# Fitting an antibody to the charged surface of Clot

How does an antibody grip a surface where arginines and acidic side chains lie among tryptophans and a proline? Charged groups need partners to make up for the water they lose, while rings and hydrocarbon stretches need close packing. This site on the thioredoxin-like protein Clot, from Arabidopsis thaliana, poses both problems.

The target sequence is: MTLKKVDANPSTLESSLQELKSDETSRSKINFILFLADNDPTTGQSWCPDCVRAEPVIYKTLEEFPEEVKLIRAYAGDRPTWRTPAHPWRVDSRFKLTGVPTLVRWDGDSVKGRLEDHQAHLPHLILPLLAPST

The starting antibody Fv is: VH: EVQLVQSGAEVKKPGSSVKVSCKASGYTFTQYEMHWVRQAPGQGLEWIGEIDPYDSYTNYNQKFKDRATLTVDKSTSTAYMELSSLRSEDTAVYYCARQLLAMSPLRYLGIWGQGTLVTVSS VL: DIQMTQSPSSVSASVGDRVTITCKASQGISNKLAWYQQKPGKSPKLLIYAGGSLQSGVPSRFSDSGSGTDFTLTISSLQPEDFATYFCQQALVLPVTFGGGTKVEIK

Co-folded model of the target and the binder:
């Protein structure tokens, strides 16, 4: 099935979440937010090695799922921006991020499930997040 | 294989300084924060500070702020801890330790150097 | 600063015993705690972090429990290689702080 990806940053994430909420197909489907480090312009890869490890596993696991999955890739900024304790997603009561990558199952209003940076590369932890909502 | 190899033991006089080195291998040095922790003989562990080798951003335990200096040399993948105005109570084993998770606000110390004994005596 | 208090300071045990070590934080740290093992003359070795995540190569007889301020490390069946000193560490705020250690000795 199709994995639909949309990219966001701290200034655009809220509008992306509102679009998911108002879309009838997204309301009844599987939605994720993946919080990531930005790419390092010198290497073209994430500045965070944990993101480099996790991204291919996450995409493969979500792409192989038989139903449509929507994914917002939320880029947290460069290394100095992420380091700041006042980073919008660290202080946001919905997310309270403690690391990147962080994978969140999103129900349109709140976090339904979550994998932290030490977990997000493990397929056996990703697969249960795809389970149907009750 | 990830390794942190520290410089050899030092014997110092009170009032002098010591600079301990920690050479990293087996990973990209600039991706993970480096920590320094000490252990006085028969005692527990005391955190000195951390440095991000990417841009040399540091945080110090306030107890050491005026005497400790953390630096890195990216070209040799080596971290340094310098402690000045040494006293007998600074006698300890000094460890470097790499953070487990890159750029995490949660400071778990995953890989440790072998330790460097610094003895301060007259 | 968050103070970490360990008890007991030492425990005598036999191979096969269940050993428990406690660690108390002076304020809430959620599950953001690590446990380290240190053998004489060696550097500390990370065992468990983030509320039950075992570091690679750590046997499943090691487990932890707790959240908030009170935490426990359990060795379910003590082995000869487990005689060591154990430290807890809070990972939530700076400065990083450690417990005073618990020495596990052969009885």
């Amino acid at each position: 099935m199709t994995l639909k990806k949309v990219d966001a940053n701290p200034s655009t994430l809220e509008s992306s979440l509102q679009e998911l909420k108002s879309d009838e197909t997204s309301r009844s489907k599987i939605n994720f937010i993946l919080f990531l480090a930005d790419n390092d312009p010198t290497t073209g890869q994430s500045w965070c090695p944990d993101c480099v490890r996790a991204e291919p596993v996450i995409y493969k696991t979500l792409e192989e799922f038989p139903e449509e999955v929507k994914l917002i890739r939320a880029y947290a900024g460069d290394r100095p921006t992420w380091r700041t304790p006042a980073h919008p997603w660290r202080v946001d009561s919905r997310f309270k991020l403690t690391g990147v990558p962080t994978l969140v199952r999103w129900d349109g209003d709140s976090v339904k499930g979550r994998l932290e940076d030490h977990q997000a590369h493990l397929p056996h932890l990703i697969l249960p997040l795809l389970a149907p909502s009750t | 294989e990830v390794q942190l190899v520290q410089s050899g033991a030092e014997v110092k006089k009170p009032g002098s300084s010591v600079k301990v080195s920690c050479k990293a291998s087996g990973y990209t040095f600039t991706q993970y924060e480096m920590h320094w922790v000490r252990q006085a003989p028969g005692q527990g562990l005391e955190w000195i500070g951390e440095i991000d080798p990417y841009d040399s951003y540091t945080n110090y335990n306030q107890k050491f702020k005026d005497r400790a200096t953390l630096t890195v040399d990216k070209s040799t993948s080596t971290a340094y801890m310098e402690l000045s105005s040494l006293r007998s109570e600074d006698t300890a084993v000094y460890y470097c330790a790499r953070q487990l998770l890159a750029m995490s606000p949660l400071r778990y110390l995953g890989i440790w150097g072998q330790g460097t004994l610094v003895t301060v005596s007259s | 600063d968050i103070q970490m208090t360990q008890s007991p300071s030492s425990v005598s045990a036999s191979v096969g015993d269940r050993v428990t070590i406690t660690c108390k934080a002076s304020q809430g740290i959620s599950n953001k705690l690590a446990w380290y093992q240190q053998k004489p003359g060696k550097s500390p070795k990370l065992l468990i972090y983030a509320g039950g995540s075992l570091q690679s190569g750590v046997p499943s007889r090691f487990s932890d429990s707790g959240s908030g301020t009170d935490f426990t490390l359990t060795i379910s069946s003590l082995q000869p290689e487990d005689f060591a000193t154990y430290f807890c560490q809070q990972a939530l705020v700076l400065p990083v702080t450690f417990g005073g250690g618990t020495k596990v000795e052969i009885k």

Every structure and binding outcome here comes from prediction rather than measurement. Antibody residues carry HC for the heavy chain or LC for the light chain and are numbered sequentially along each chain; unmarked residues belong to Clot. Each mutant is made from the best design so far, called the parent, and compared with it.

## The contacts around Pro49, Thr98 and His118

What happens on changing HC glutamine 31 to tyrosine and HC leucine 106 to phenylalanine? The mutant probably ranks worse, so the parent stays. HC Gln31 originally rests against Pro49 and HC Leu106 against Thr98. The rings may be too bulky, but the mutant has no reliable modelled arrangement in which to check.

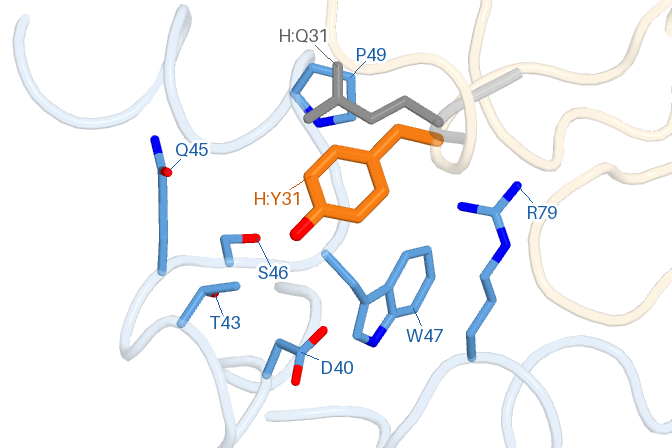
HC glutamine 31 to tyrosine is shown near Trp47, Pro49 and Arg79, with the old side chain gray, the new one orange and target residues blue. Each close-up shows one of several predicted models, with close polar atoms joined by dashes; only those that persist from model to model count as bonds in the text.

How does the framework replacement of LC tyrosine 49 to leucine fare? It is probably disfavored by the calculation and is dropped. The tyrosine lies against His118, which may prefer an aromatic neighbor, although the new complex is too uncertain to confirm this.

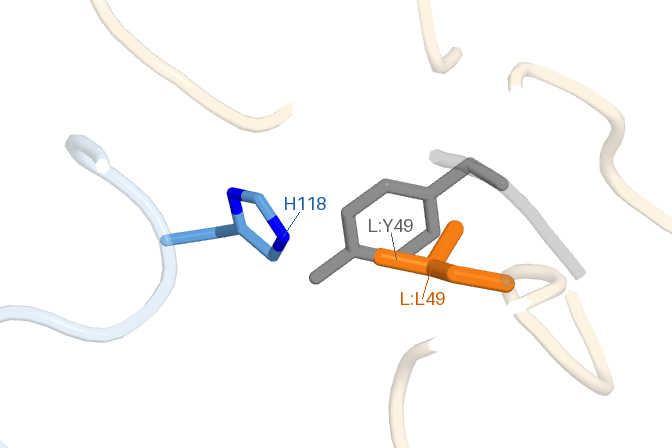
LC tyrosine 49 to leucine is shown beside His118.

What about HC tyrosine 54 to valine, HC proline 105 to tyrosine and LC alanine 50 to threonine together? This mutant ranks far better and becomes the parent. In the third heavy-chain binding loop, CDR-H3, HC Tyr105 keeps the proline's packing against Arg90 and Thr98 and adds hydrogen bonds to the backbones of Trp82 and Thr98. The latter joins backbone to backbone, perhaps helped by removing proline, which has no amide hydrogen to donate.

HC Val54 still meets Arg79, LC Thr50 settles against the His118 that alanine only grazes, and LC Lys32 gains a salt bridge to Glu116. This mutant alone cannot divide the credit.

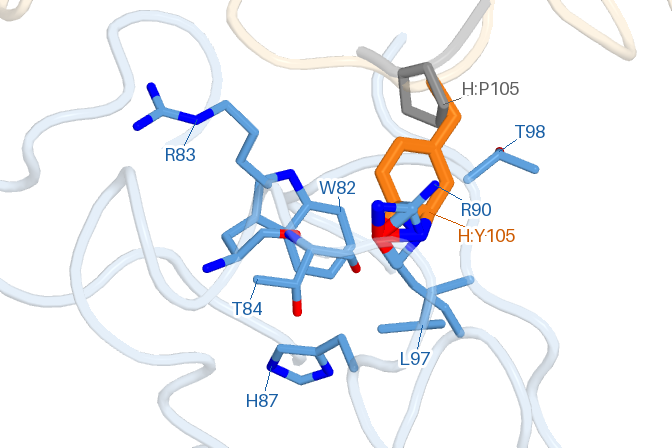
HC proline 105 to tyrosine is shown among Trp82, Arg90 and Thr98.

## The arginines and the backbone of Thr98

Where does changing HC aspartate 52 to glutamate and HC tyrosine 105 to glutamine lead? The pair is expected to reduce affinity greatly and is set aside. In CDR-H2, HC Asp52 forms salt bridges with Arg79 and Arg83, whereas the longer glutamate pairs only with Arg83. HC Gln105 holds on to Thr98 but gives up the Arg90 packing and the bond to Trp82. Either set of losses could matter.

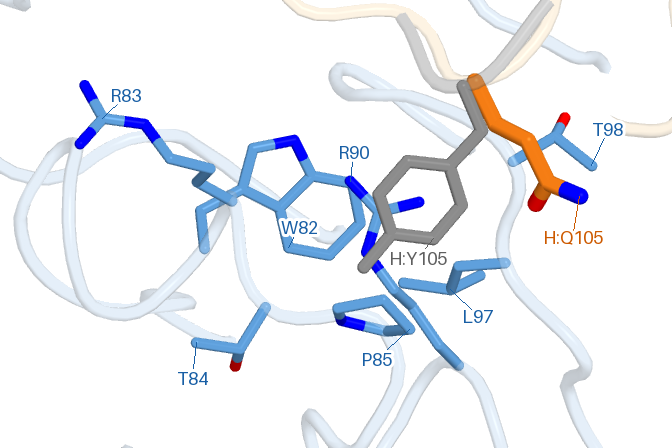
HC tyrosine 105 to glutamine is shown with Trp82, Arg90 and Thr98.

And if the replacements are HC glutamine 31 to aspartate and HC tyrosine 105 to serine? The mutant ranks about the same, and the parent is retained. HC Asp31 still touches Pro49 and adds a backbone hydrogen bond to Arg79. HC Ser105 loses the ring's contacts but keeps the backbone pairing with Thr98 and bonds to that backbone through its hydroxyl too. HC Met103 also gains a backbone bond to Arg90, so new polar contacts may offset lost packing.

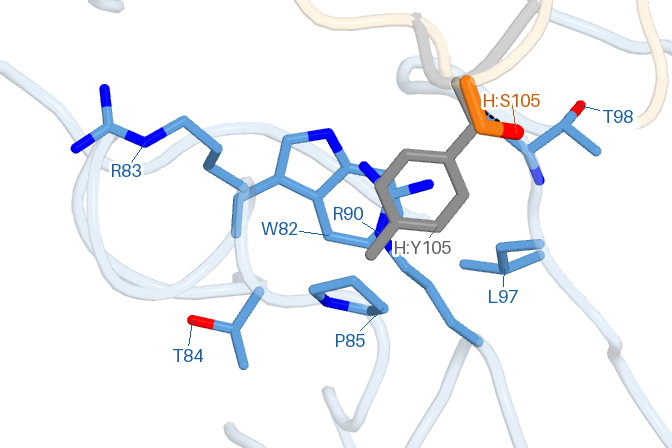
HC tyrosine 105 to serine is shown near Trp82, Arg90 and Thr98.

What follows from HC glutamine 31 to isoleucine with HC serine 104 to histidine? By the model, this mutant is far less likely to bind, and it is discarded. In the parent, HC Gln31 meets Pro49 and HC Ser104 hydrogen-bonds to the Thr98 backbone. Histidine may not fit where serine does, but without a dependable pose the cause stays open.

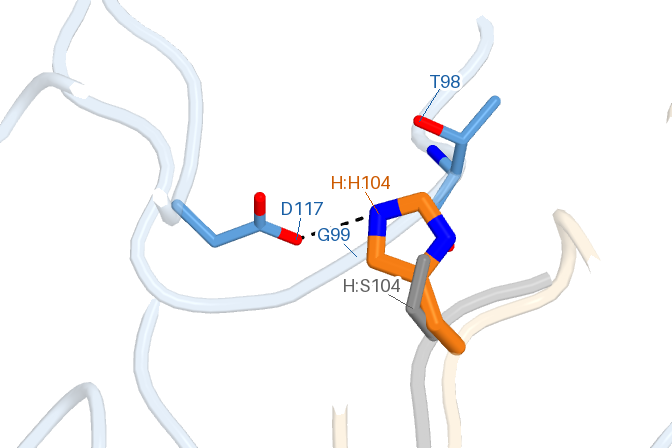
HC serine 104 to histidine is shown beside Thr98, Gly99 and Asp117.

How does the model treat HC valine 54 to tyrosine, a reversion, combined with HC leucine 106 to isoleucine? The mutant ranks better, and both replacements carry forward. Each position keeps its partner, Arg79 and Thr98 respectively, while HC Met103 gains packing against Trp82. A ring may cover arginine better, or isoleucine's branching may settle the loop; the effects are not separated.

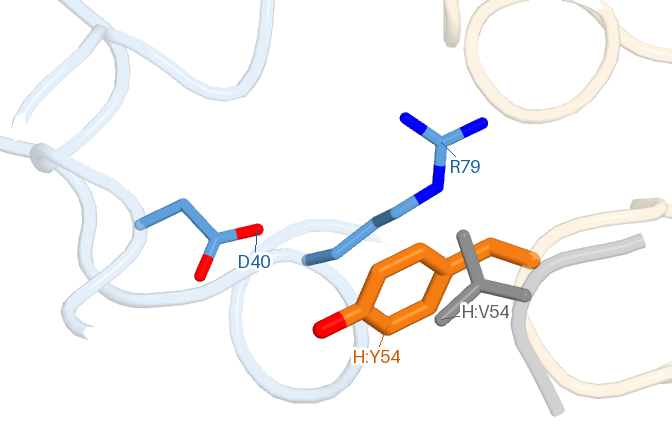
HC valine 54 to tyrosine is shown with Asp40 and Arg79.

## From His118 across to Arg83

Does reverting LC threonine 50 to alanine matter? The ranking hardly moves, so threonine stays. Either side chain reaches His118 in this setting, and several HC contacts shift without an evident net effect. With HC Tyr54 already restored, this suggests that replacing HC Pro105 accounts for much of the earlier large gain.

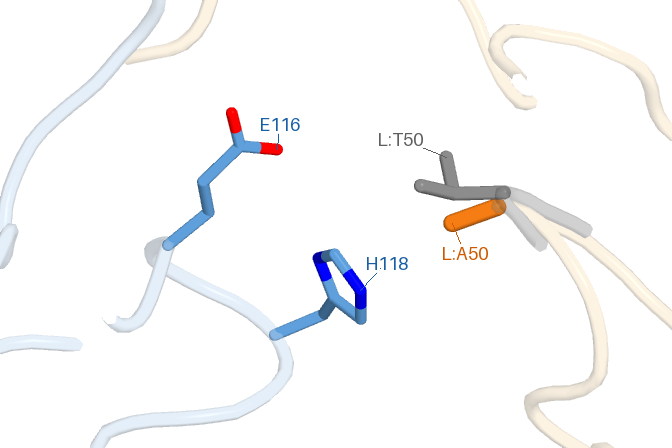
LC threonine 50 to alanine is shown next to Glu116 and His118.

What does HC tyrosine 105 to leucine do on its own? It is expected to enhance affinity, and this mutant becomes the parent. Leucine gives up the hydrogen bond that tyrosine now makes to Arg90, but preserves the packing on Arg90 and Thr98 and the backbone bond to Thr98. Next door, HC Ser104 gains a hydrogen bond to Asp117. A compact hydrocarbon may fit the nonpolar parts of arginine and threonine more comfortably than the ring does.

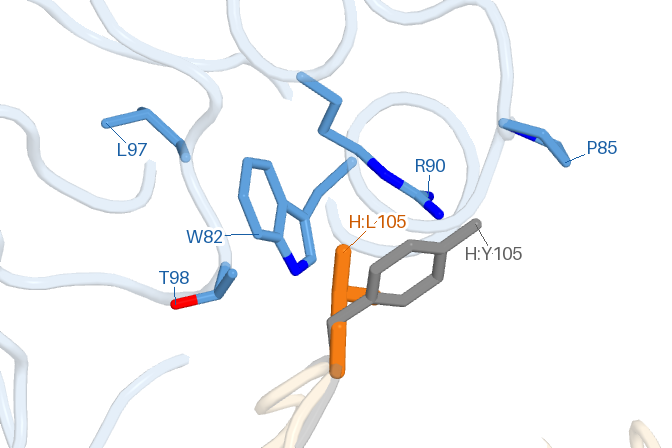
HC tyrosine 105 to leucine is shown among Trp82, Arg90 and Thr98.

What comes of HC threonine 30 to tryptophan, HC aspartate 55 to glutamate and HC tyrosine 57 to glutamate? The calculation has no clear preference, leaving the parent in place. HC Trp30 trades a backbone bond to Arg79 for packing against Trp47 and Arg79. HC Glu55 leaves Arg83 for Pro80, while HC Glu57 forms a salt bridge with Arg83 in place of tyrosine's packing. HC Glu33 also pairs with Arg83, suggesting that this arginine can take its countercharge from several directions.

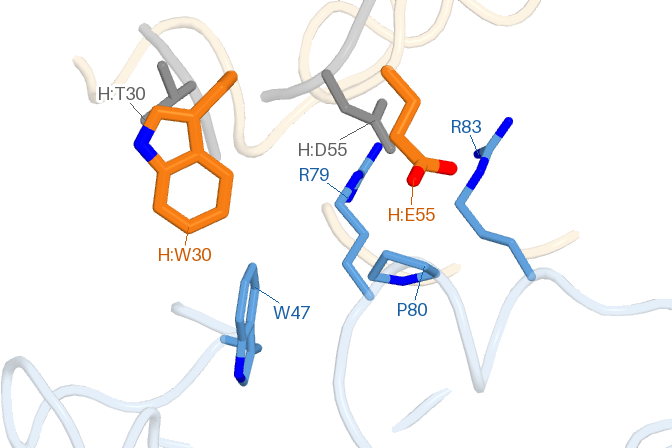
HC threonine 30 to tryptophan and HC aspartate 55 to glutamate are shown with Trp47, Arg79, Pro80 and Arg83.

## CDR-H3 and its neighbors

How do HC leucine 101 to tyrosine, HC methionine 103 to glutamine and LC tyrosine 49 to aspartate fare together? They are strongly disfavored by the calculation, and none is kept. HC Tyr101 maintains contact with Asp117 and His118. HC Gln103 retains Trp47, Arg79 and the backbone bond to Trp82, but no longer packs against Trp82, and LC Asp49 scarcely reaches His118. Polar groups plausibly serve these rings less well than methionine and tyrosine do.

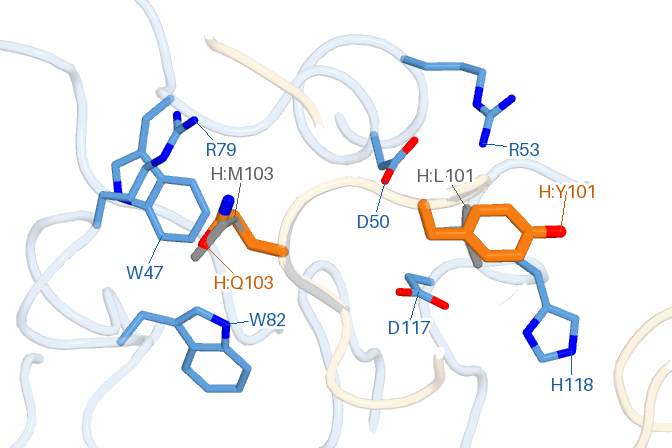
HC methionine 103 to glutamine and HC leucine 101 to tyrosine are shown with Trp47, Arg79, Trp82, Asp117 and His118.

What is the effect of HC threonine 30 to tyrosine plus HC serine 104 to tyrosine? The mutant ranks far worse, so the parent stands. HC Tyr104 exchanges serine's bond to Asp117 for bonds to Thr98 and Glu116, and lies against Thr98, Gly99 and Asp117. However, the backbone bonds from HC positions 30 and 31 to Arg79 disappear, HC Tyr32 leaves Pro49, and HC Leu101 leaves His118. Local gains may come at the price of unseating the wider interface.

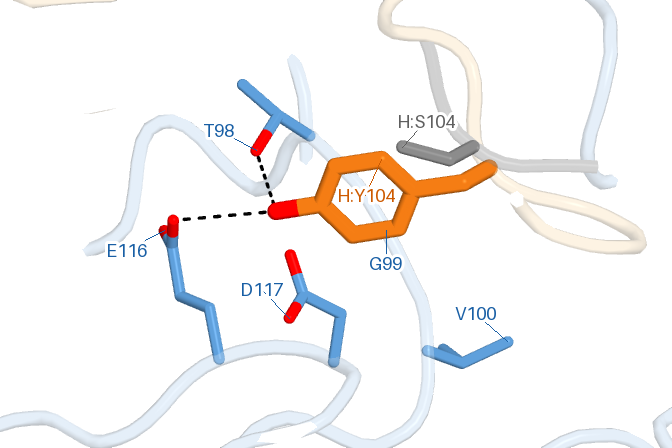
HC serine 104 to tyrosine is shown near Thr98, Gly99, Glu116 and Asp117.

Where do HC alanine 102 to lysine and HC isoleucine 106 to threonine take the design? It becomes much less likely to bind, by the model, and both are dropped. HC Ala102 sits against Pro49 with its backbone bonded to Asp50, and HC Ile106 covers Thr98. Lysine might lack room despite the nearby acid, and threonine offers less nonpolar surface, but no trustworthy complex emerges to test either idea.

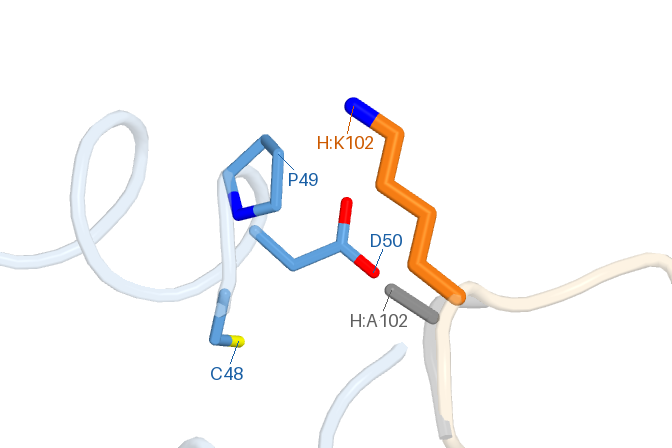
HC alanine 102 to lysine is shown beside Cys48, Pro49 and Asp50.

What about HC glutamine 31 to valine with HC leucine 105 to glutamine? This pair is expected to reduce affinity sharply and is not adopted. HC Val31 preserves the contacts with Pro49 and Arg79. HC Gln105 keeps Thr98 but hydrogen-bonds to Arg90 instead of packing against it, and HC Met103 loses its packing on Trp82. These changes point toward HC position 105, though the valine cannot be cleared.

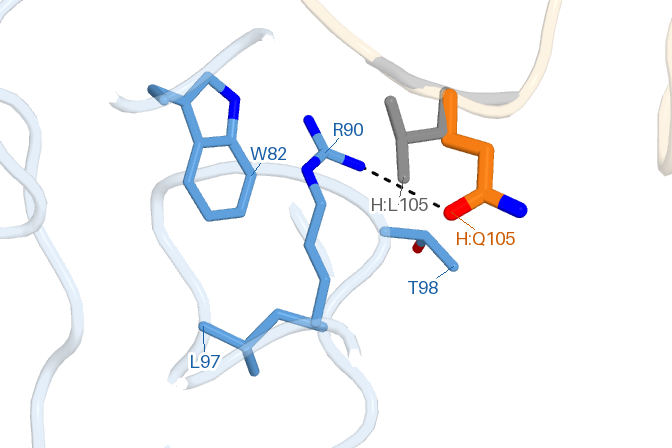
HC leucine 105 to glutamine is shown with Trp82, Arg90 and Thr98.

How does a mutant carrying HC threonine 30 to glutamate, HC glutamine 31 to methionine and HC leucine 105 to histidine compare? It ranks far worse than the parent, which remains. HC Met31 keeps the old contacts, and HC His105 adds hydrogen bonds to Arg90 and the Arg83 backbone while packing on Pro85 rather than Thr98. HC Glu30 loses the backbone bond to Arg79, HC Met103 its packing on Trp82, and HC Ser104 switches from Asp117 to the Thr98 backbone. The new bonds apparently fail to repay these disturbances.

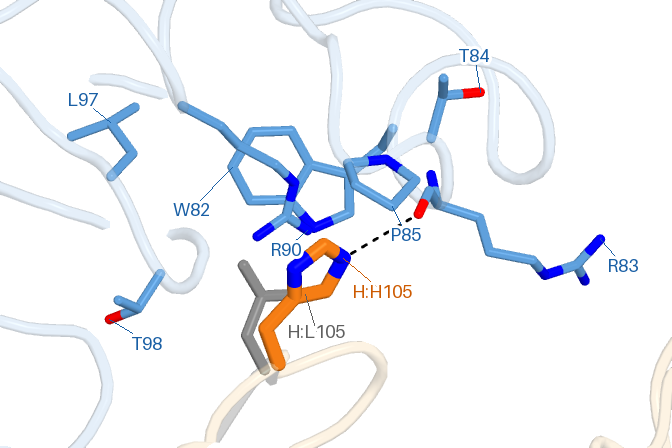
HC leucine 105 to histidine is shown among Arg83, Pro85, Arg90 and Thr98.

What results from HC aspartate 55 to glutamate, HC methionine 103 to tyrosine and HC serine 104 to tyrosine? The calculation heavily disfavors the mutant, and the parent is kept. The original residues supply, respectively, a salt bridge to Arg83, packing among Trp47, Arg79 and Trp82, and a bond to Asp117. Adjacent rings could crowd the loop, but the antibody cannot be placed with enough certainty to tell.

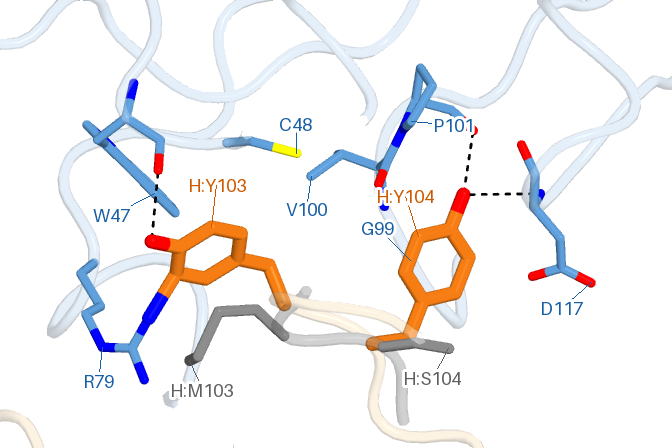
HC methionine 103 to tyrosine and HC serine 104 to tyrosine are shown near Trp47, Arg79, Gly99 and Asp117.

## The whole interface

The best design overall ranks far better than the start and has a confidently predicted interface. It carries HC proline 105 to leucine, HC leucine 106 to isoleucine and LC alanine 50 to threonine.

Its sequence is: VH: EVQLVQSGAEVKKPGSSVKVSCKASGYTFTQYEMHWVRQAPGQGLEWIGEIDPYDSYTNYNQKFKDRATLTVDKSTSTAYMELSSLRSEDTAVYYCARQLLAMSLIRYLGIWGQGTLVTVSS VL: DIQMTQSPSSVSASVGDRVTITCKASQGISNKLAWYQQKPGKSPKLLIYTGGSLQSGVPSRFSDSGSGTDFTLTISSLQPEDFATYFCQQALVLPVTFGGGTKVEIK

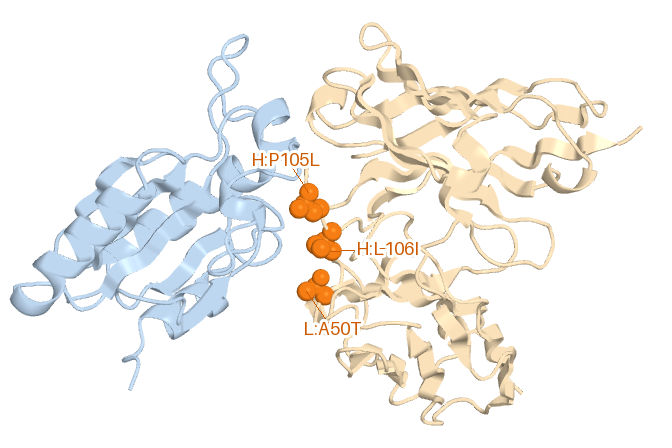
The final complex is shown with Clot pale blue, the antibody pale orange and the side chains that differ from the start as orange spheres.

The predictions favor a CDR-H3 that combines nonpolar packing with backbone hydrogen bonds. The clearest preference is at HC position 105, where leucine covers Arg90 and Thr98, pairs with the Thr98 backbone and outranks tyrosine in a direct comparison. Serine matches tyrosine when accompanied by HC Asp31, so polarity is not ruled out. Around it, the favored design has small residues in HC Ala102 and HC Ser104, flexible HC Met103 against Trp47 and Trp82, and aliphatic HC Leu101 and HC Ile106.

Elsewhere, the predictions favor acidic partners for Arg79 and Arg83, supplied by HC Asp52 and HC Asp55, along with backbone bonds from HC Thr30 and HC Gln31 to Arg79. LC Lys32 pairs with Glu116, and His118 probably prefers the aromatic LC Tyr49, while LC position 50 accepts alanine or threonine.

The disfavored mutants warn against large replacements at HC positions 102 to 104, glutamine at HC position 103, and glutamine or histidine at HC position 105, although each comes with other replacements. In these models, an added hydrogen bond is a poor trade when the packing on Trp82 or the backbone hold on Arg79 is lost with it.